Biochemist: How does a nanobody grip a site where helices present leucines and alanines among charged side chains? It has to cover the greasy patch while leaving nearby polar groups with partners or water. Our target is an RNA 2',3'-cyclic phosphodiesterase from Chloroflexota.

Its sequence is: MTADRPPNEGASKQLRLFVAIELPEATMRALIETTAALRRVAPDDAVRWVRPEGIHLTLQFLGATDEDRVPLIHTALRLAVRDIAPFDVAPAGVGSFGGRANLRVVWVGLGDDGGALAELADRVQTATEPLGYAREQRTFNAHLTLGRVREGASRDDRARLHDALARFDAPPIPSFHVERVSLMRSTLGRGGAVYEQLGAHPLAGVEA

The starting nanobody, numbered sequentially along the chain, is: EVQLVESGGGLVQAGGSLRLSCVASGITLEGVFLAWYRQPPGNERDWVATIHDDKILYADSVKGRFTVSRDNAKNTLYLQMNSLEPEDTATYYCWDLQNQIWGQGTLVTVSS

A model of the two together, with the target as the first chain:
Amino acid sequence: MTADRPPNEGASKQLRLFVAIELPEATMRALIETTAALRRVAPDDAVRWVRPEGIHLTLQFLGATDEDRVPLIHTALRLAVRDIAPFDVAPAGVGSFGGRANLRVVWVGLGDDGGALAELADRVQTATEPLGYAREQRTFNAHLTLGRVREGASRDDRARLHDALARFDAPPIPSFHVERVSLMRSTLGRGGAVYEQLGAHPLAGVEA
Amino acid sequence: EVQLVESGGGLVQAGGSLRLSCVASGITLEGVFLAWYRQPPGNERDWVATIHDDKILYADSVKGRFTVSRDNAKNTLYLQMNSLEPEDTATYYCWDLQNQIWGQGTLVTVSS
Repeated sequence: MTADRPPNEGASKQLRLFVAIELPEATMRALIETTAALRRVAPDDAVRWVRPEGIHLTLQFLGATDEDRVPLIHTALRLAVRDIAPFDVAPAGVGSFGGRANLRVVWVGLGDDGGALAELADRVQTATEPLGYAREQRTFNAHLTLGRVREGASRDDRARLHDALARFDAPPIPSFHVERVSLMRSTLGRGGAVYEQLGAHPLAGVEA
Repeated sequence: EVQLVESGGGLVQAGGSLRLSCVASGITLEGVFLAWYRQPPGNERDWVATIHDDKILYADSVKGRFTVSRDNAKNTLYLQMNSLEPEDTATYYCWDLQNQIWGQGTLVTVSS
């Protein structure tokens, strides 16, 4: 941990940042239940499960960022979202990234029937691009990461997890209201990534 | 109505210099997030440089060769381009983050 001394010049530390939608408490409770159910069917020690308070919808990963750039990012985000109306999002079941032998991530999918999440993600990236953050070239895939398969997990464990996910009957997860985006900081702790909100920016548009 | 109009493009030999201007109307440029982008022929637009207040950021490909400045009295954003290379050939645009408005662009051609 570095002491925060105000310098005369622009000395700054690097922060690991991303832009996300944070989840309401009811959604978090439902995801805790879903994760608990998944842990009962997953191979022992194959998955590093995300702490419940760390589950979020990532809109853009910014990566290593000079601390003195944070005010610019806040201004860009505020301008990007202020004319977007809030909207609802419905979870769409449990899925995974990776093939049967190379499964890497377990997640809950999110429905995006009108494209509102994809549009919001695009607005965020358009606003941060002139701050030096490259646009993601892959199609936006809205999801809530529940766990990551450990680097050392065997091919057999990955295949067993994959097959378990195919049979998994997820408990209900309520829809949630998207009304702001947050600038988030990530730090590595002993139990995985720890997240801190640096600020939030409301979707202040007028509903149609 | 907010408008951005770029000028100063043209043909220049490699190693040469060129100064682009972006004149704004309908807004005051002081304190606004403004950026230069460029679109090489047949390619997508690439970010070049940004100015907001006294903070200036450059893409790595132009750092040390290009300089952004703003003249608030003339409501004009400038891009000074030095040591031009053929890969700098593009249509250059200025962009206003707040209004999400592009200028019409000005063509820069760098000959070898």

Structural biologist: The structures and binding effects we discuss are all computed predictions, with no laboratory measurement behind them. Each design makes replacements in the parent sequence, meaning the best one so far.

Biochemist: What does T50I do in the binder's CDR2?

Structural biologist: Predicted binding is much weaker. Thr50 rests against target Pro130 and hydrogen-bonds to its backbone, whereas the Ile50 variant has no reliable placement. Isoleucine keeps the branching but lacks the hydroxyl, which suggests that the hydrogen bond matters.

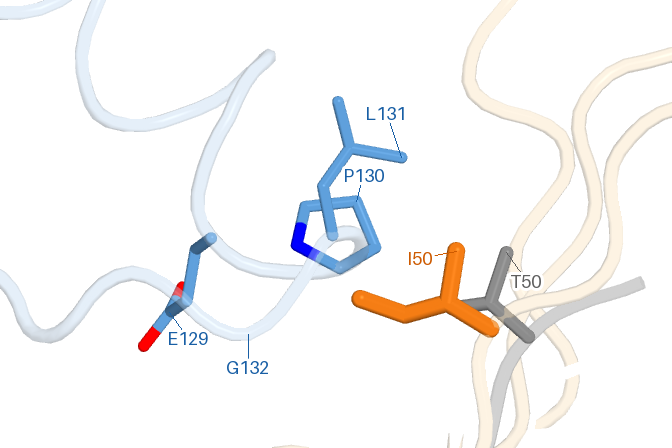
T50I laid onto the parent's pose near target Pro130, with the old side chain gray, the new one orange and target residues blue. Here and below, any dashes link polar atoms that lie close in one sampled model; a bond that most other predictions lack is treated as absent in the text.

Biochemist: And T50N, which keeps that position polar?

Structural biologist: It is predicted to be very damaging too. No dependable binding arrangement emerges. Asparagine can donate a hydrogen bond, but its amide may not meet the backbone of target Pro130 at the distance and angle of threonine's hydroxyl.

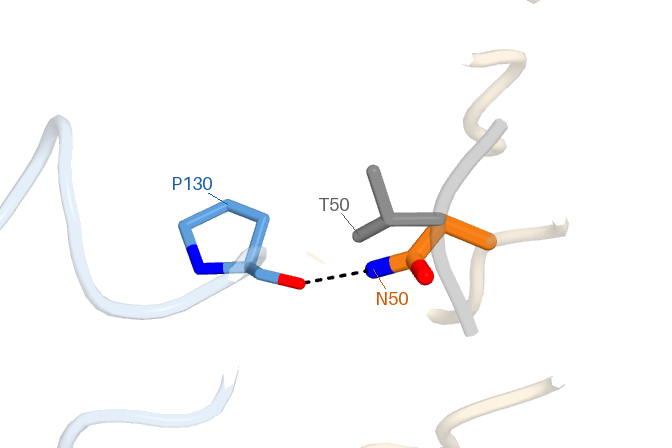
T50N beside target Pro130.

Biochemist: What about L97Y in CDR3?

Structural biologist: That is predicted to impair binding severely. Leu97 nestles against target Ala76, Leu79 and Ala127, and with tyrosine the binder cannot be placed with confidence. A long, rigid ring with a polar tip probably fits this aliphatic patch poorly.

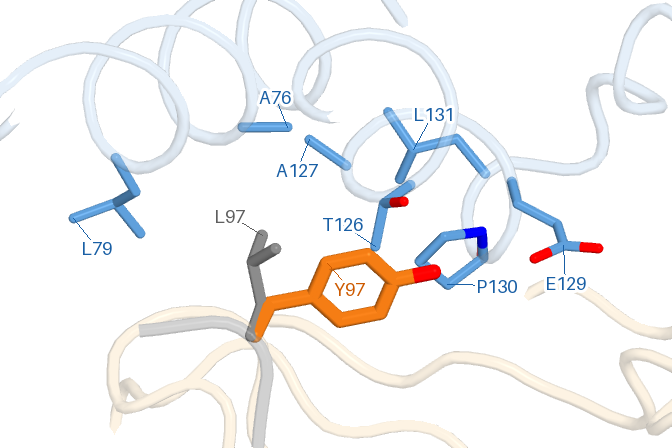
L97Y laid onto the parent's pose among target Ala76, Leu79 and Ala127.

Biochemist: How do E30D and F33L fare together in CDR1?

Structural biologist: The pair is predicted to be tolerated, with binding about the same, so the parent sequence stays. Neither acid at binder position 30 touches the target steadily. Phe33 contacts target Ala76 and Leu131, while Leu33 meets Leu72 and Pro130, and binder Lys55 leaves Leu72. It looks like an even trade of nonpolar contacts.

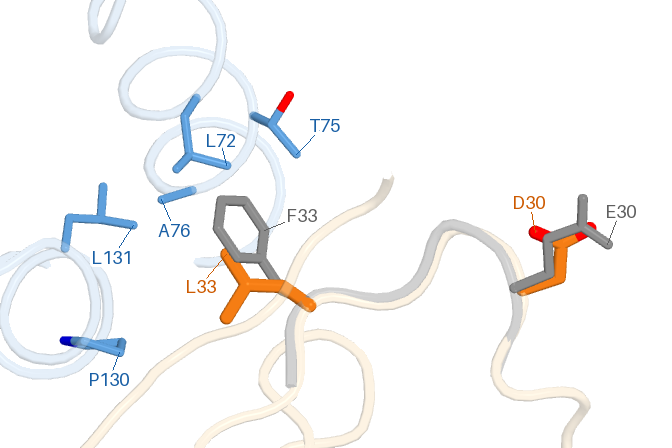
F33L and E30D, with target Leu72, Ala76, Pro130 and Leu131.

Biochemist: What happens with H52P and L57V in CDR2?

Structural biologist: Predicted binding is far weaker. In the parent, His52 lies against target Leu72, and Leu57 against target Arg69 and Leu131; the variant's position is uncertain. Proline may distort the loop and valine may fall short, but their effects cannot be separated.

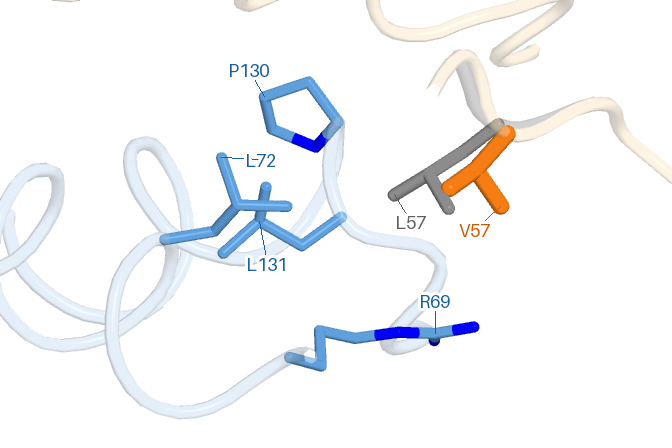
L57V laid onto the parent's pose near target Arg69, Leu72 and Leu131.

Biochemist: And L57F alone?

Structural biologist: It is predicted to impair binding. Phe57 meets target Gly132 instead of Arg69 and Leu131, and the binder shifts. Its Tyr37 and Trp47 lose their hydrogen bonds to target Glu129 and the Pro130 backbone, respectively. Binder Phe33 trades target Ala76 for Arg69, and binder Lys55 comes near that arginine's like charge. The larger ring seems to fit only at its neighbours' expense.

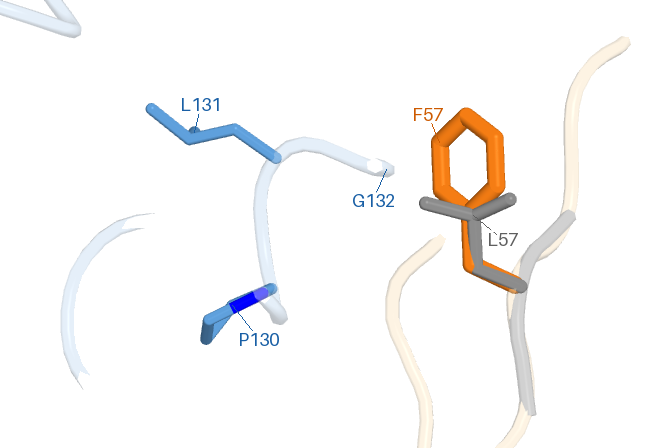
L57F near target Leu131 and Gly132, with the old binder laid onto the new pose.

Biochemist: What comes of V32L with F33L?

Structural biologist: Predicted binding is stronger, and this becomes the parent sequence. Binder position 32 has no steady target contact before or after. Where Phe33 sits against target Ala76 and Leu131, Leu33 only grazes them, along with Leu72 and Pro130, and binder Lys55 loses its contact with Leu72. These contacts don't explain the gain. Leu32 might help shape the loop, but no design tests it alone.

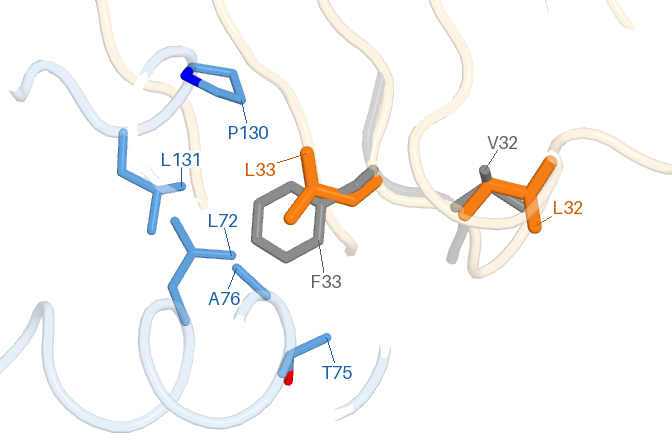
F33L and V32L, with target Leu72, Ala76, Pro130 and Leu131.

Biochemist: How does K55Y in CDR2 do on that background?

Structural biologist: It is predicted to be highly damaging. Lys55 only brushes target Asp68, yet tyrosine leaves the binder without a trustworthy placement. Losing a flexible positive charge near an acid may contribute, though so light a contact hardly explains so large an effect.

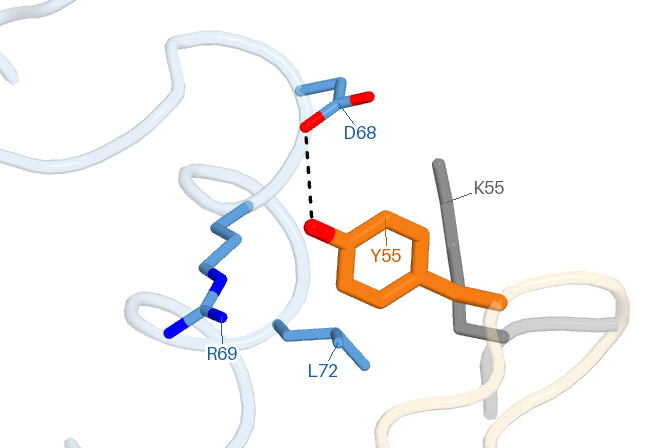
K55Y near target Asp68, Arg69 and Leu72.

Biochemist: And T50N combined with L57I?

Structural biologist: Predicted binding is again much weaker. The parent's Thr50 hydrogen-bonds to the backbone of target Pro130, and its Leu57 covers target Leu72 and Leu131. The variant yields no convincing complex. Since T50N alone is predicted to be damaging in the starting sequence, this says little about isoleucine.

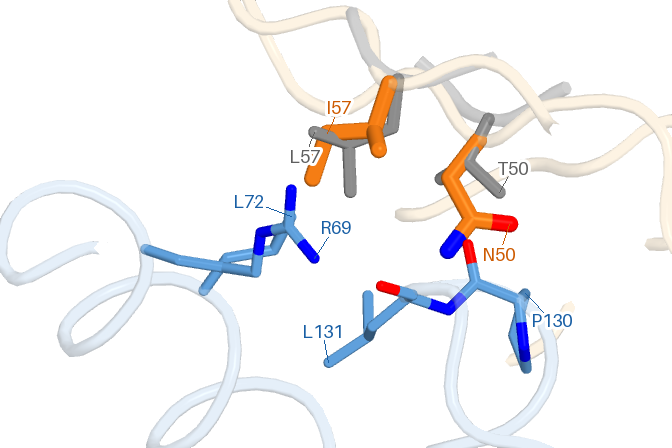
L57I and T50N laid onto the parent's pose near target Leu72, Pro130 and Leu131.

Biochemist: What about L33M with L57Y?

Structural biologist: Together they are predicted to impair binding greatly. Met33 replaces leucine's glancing contacts with packing against target Arg69, Leu72 and Leu131, while Tyr57 leaves Leu72 and Leu131 for Gly132. The binder shifts, so its Gln98 gains target Leu72 as its His52 loses it, and its Trp47 loses both Gly132 and the Pro130 backbone hydrogen bond. The resemblance to L57F points to the ring, without clearing methionine.

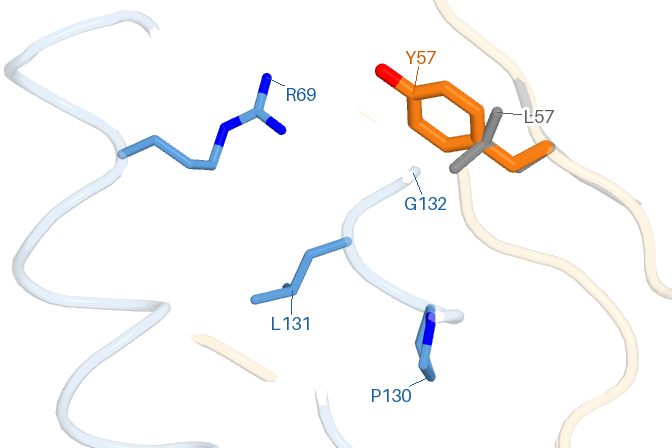
L57Y near target Arg69, Leu131 and Gly132, with the old binder laid onto the new pose.

Biochemist: What does the flexible side chain of T50M do?

Structural biologist: It makes predicted binding far weaker. Methionine cannot supply threonine's hydrogen bond to the backbone of target Pro130, and the binder's placement becomes unreliable. Taken with isoleucine and asparagine, this suggests a need for both small size and a well-aimed hydroxyl.

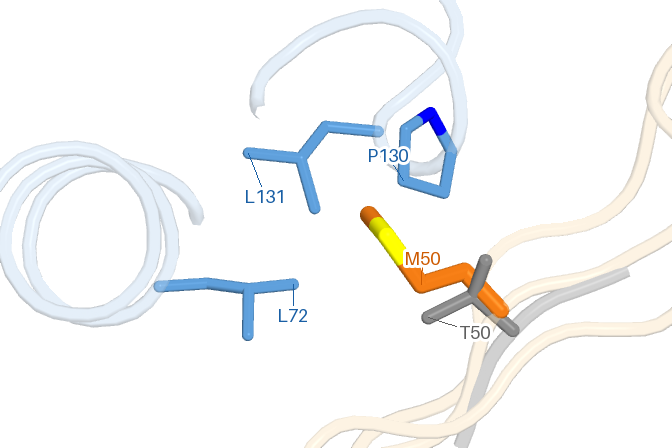
T50M laid onto the parent's pose near target Leu72, Pro130 and Leu131.

Biochemist: And Q100R in CDR3?

Structural biologist: This replacement is predicted to be advantageous and joins the parent sequence. Gln100 scarcely reaches target Arg123, whereas Arg100 lies against it and forms a salt bridge with target Asp83. That brings like charges together, but arginines can stack, and the nearby acid plausibly outweighs their repulsion.

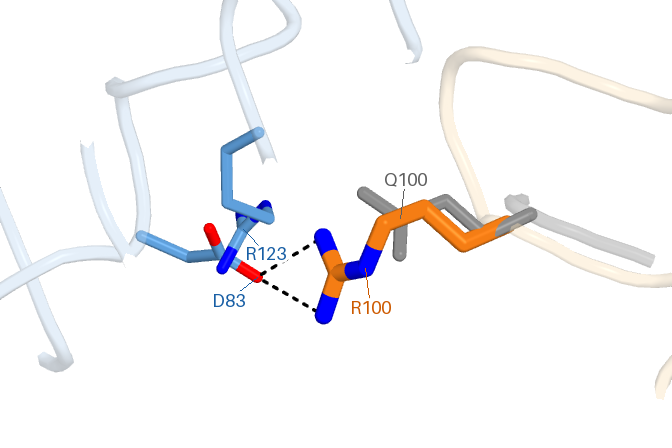
Q100R with target Asp83 and Arg123.

Biochemist: What about Q98N in the same loop?

Structural biologist: It is predicted to improve binding, so it is carried forward too. Gln98 leans on target Leu79 and Arg82. Asn98 keeps the Leu79 contact and hydrogen-bonds to Arg82 through its own backbone, while binder Leu33 settles against target Leu72. The shorter side chain may let the loop sit closer.

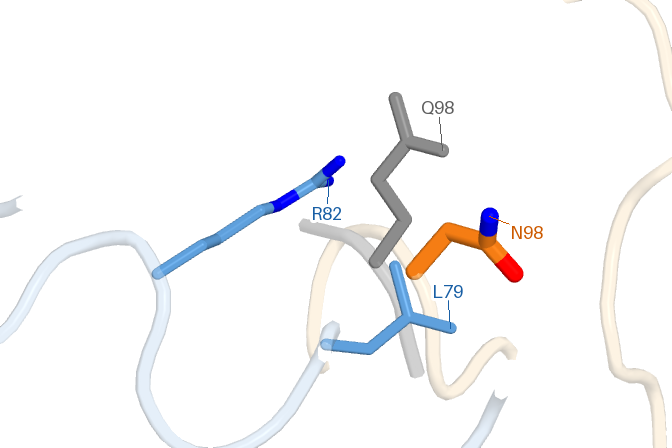
Q98N with target Leu79 and Arg82.

Biochemist: How does L97Y behave in this altered loop?

Structural biologist: Predicted binding is much weaker here as well. Tyr97 keeps target Ala127 but gives up Ala76 and Leu79 for Pro130. Binder Leu33 leaves target Leu72 for the vacated pair, and binder Tyr37 touches Pro130 while losing its packing and hydrogen bond with target Glu129. Tyrosine apparently cannot take leucine's seat without rearranging the interface.

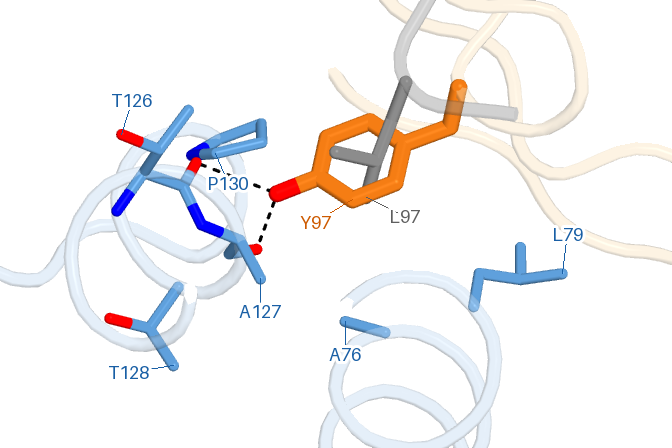
L97Y with target Ala76, Leu79, Ala127 and Pro130.

Biochemist: And L33P together with N98Y?

Structural biologist: That combination is predicted to be severely damaging. The parent's Leu33 touches target Leu72, and its Asn98 engages target Leu79 and Arg82, but the variant has no credible docked position. Proline could strain the backbone, tyrosine could crowd the interface, or both.

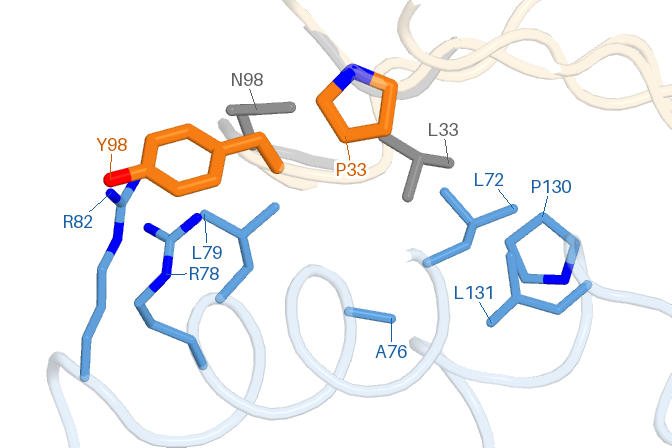
N98Y and L33P laid onto the parent's pose near target Leu72, Leu79 and Arg82.

Biochemist: What does D53E do in CDR2?

Structural biologist: Predicted binding is essentially unchanged, and the parent sequence keeps Asp53. Neither acid makes a steady target contact, so a longer side chain of the same charge probably has little to act on.

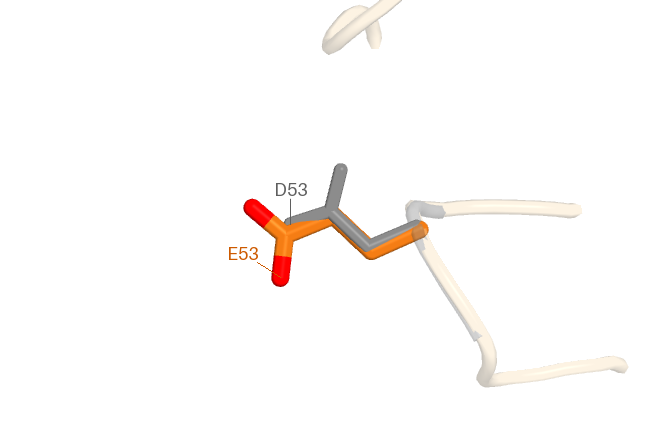
D53E, with no target residue close enough to be drawn.

Biochemist: What about L33M with W95Q?

Structural biologist: They are predicted to impair binding sharply. Binder position 33 moves from target Leu72 to Thr75. Trp95 in CDR3 skims target Thr126, whereas Gln95 has no steady contact. Binder Tyr37 loses its hold on target Glu129, and binder Leu97 exchanges Ala76 for Pro130. Tryptophan may brace its neighbours, but the methionine could equally be responsible.

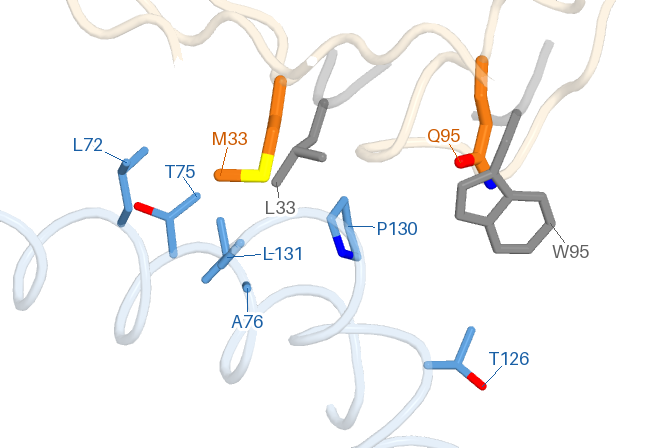
L33M and W95Q with target Leu72, Thr75 and Thr126.

Biochemist: Which design comes out best overall?

Structural biologist: The one carrying V32L, F33L, Q98N and Q100R. Its predicted binding is far stronger than that of the starting nanobody, and its interface is modelled with confidence.

Its sequence is: EVQLVESGGGLVQAGGSLRLSCVASGITLEGLLLAWYRQPPGNERDWVATIHDDKILYADSVKGRFTVSRDNAKNTLYLQMNSLEPEDTATYYCWDLNNRIWGQGTLVTVSS

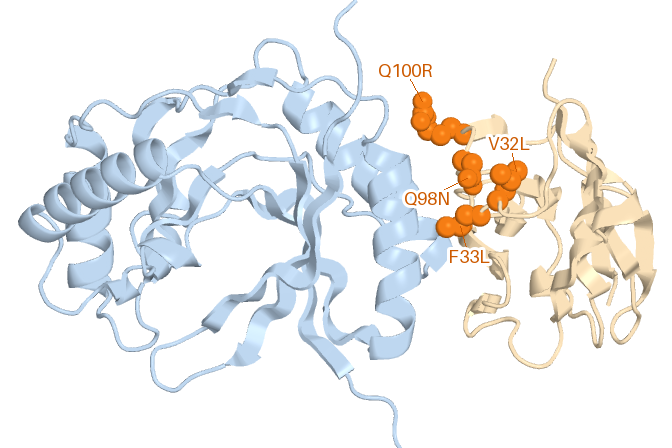
The whole final complex, with the target pale blue, the binder pale orange and the side chains that differ from the start as orange spheres.

Biochemist: So what does this target want from a binder?

Structural biologist: The predictions favor moderately sized aliphatic side chains over the nonpolar patch. Binder Leu97 covers target Ala76, Leu79 and Ala127, and binder Leu57 lies against target Arg69, Leu72 and Leu131. The binder's Leu33, favored in company with Leu32, joins its His52 on target Leu72.

They also favor well-placed polar groups. Binder Thr50 and framework Trp47 hydrogen-bond to the backbone of target Pro130, and framework Tyr37 to target Glu129. Around the patch, binder Lys55 reaches the backbone of target Asp68, the short Asn98 offers its backbone to target Arg82, and the long, positive Arg100 pairs with target Asp83.

The predictions argue against aromatic rings at binder positions 55, 57 and 97, and against exchanging Thr50 for something larger or without its hydroxyl. Prolines at 33 or 52, methionine at 33, tyrosine at 98 and the loss of Trp95 are suspect too, though each appears only alongside another replacement.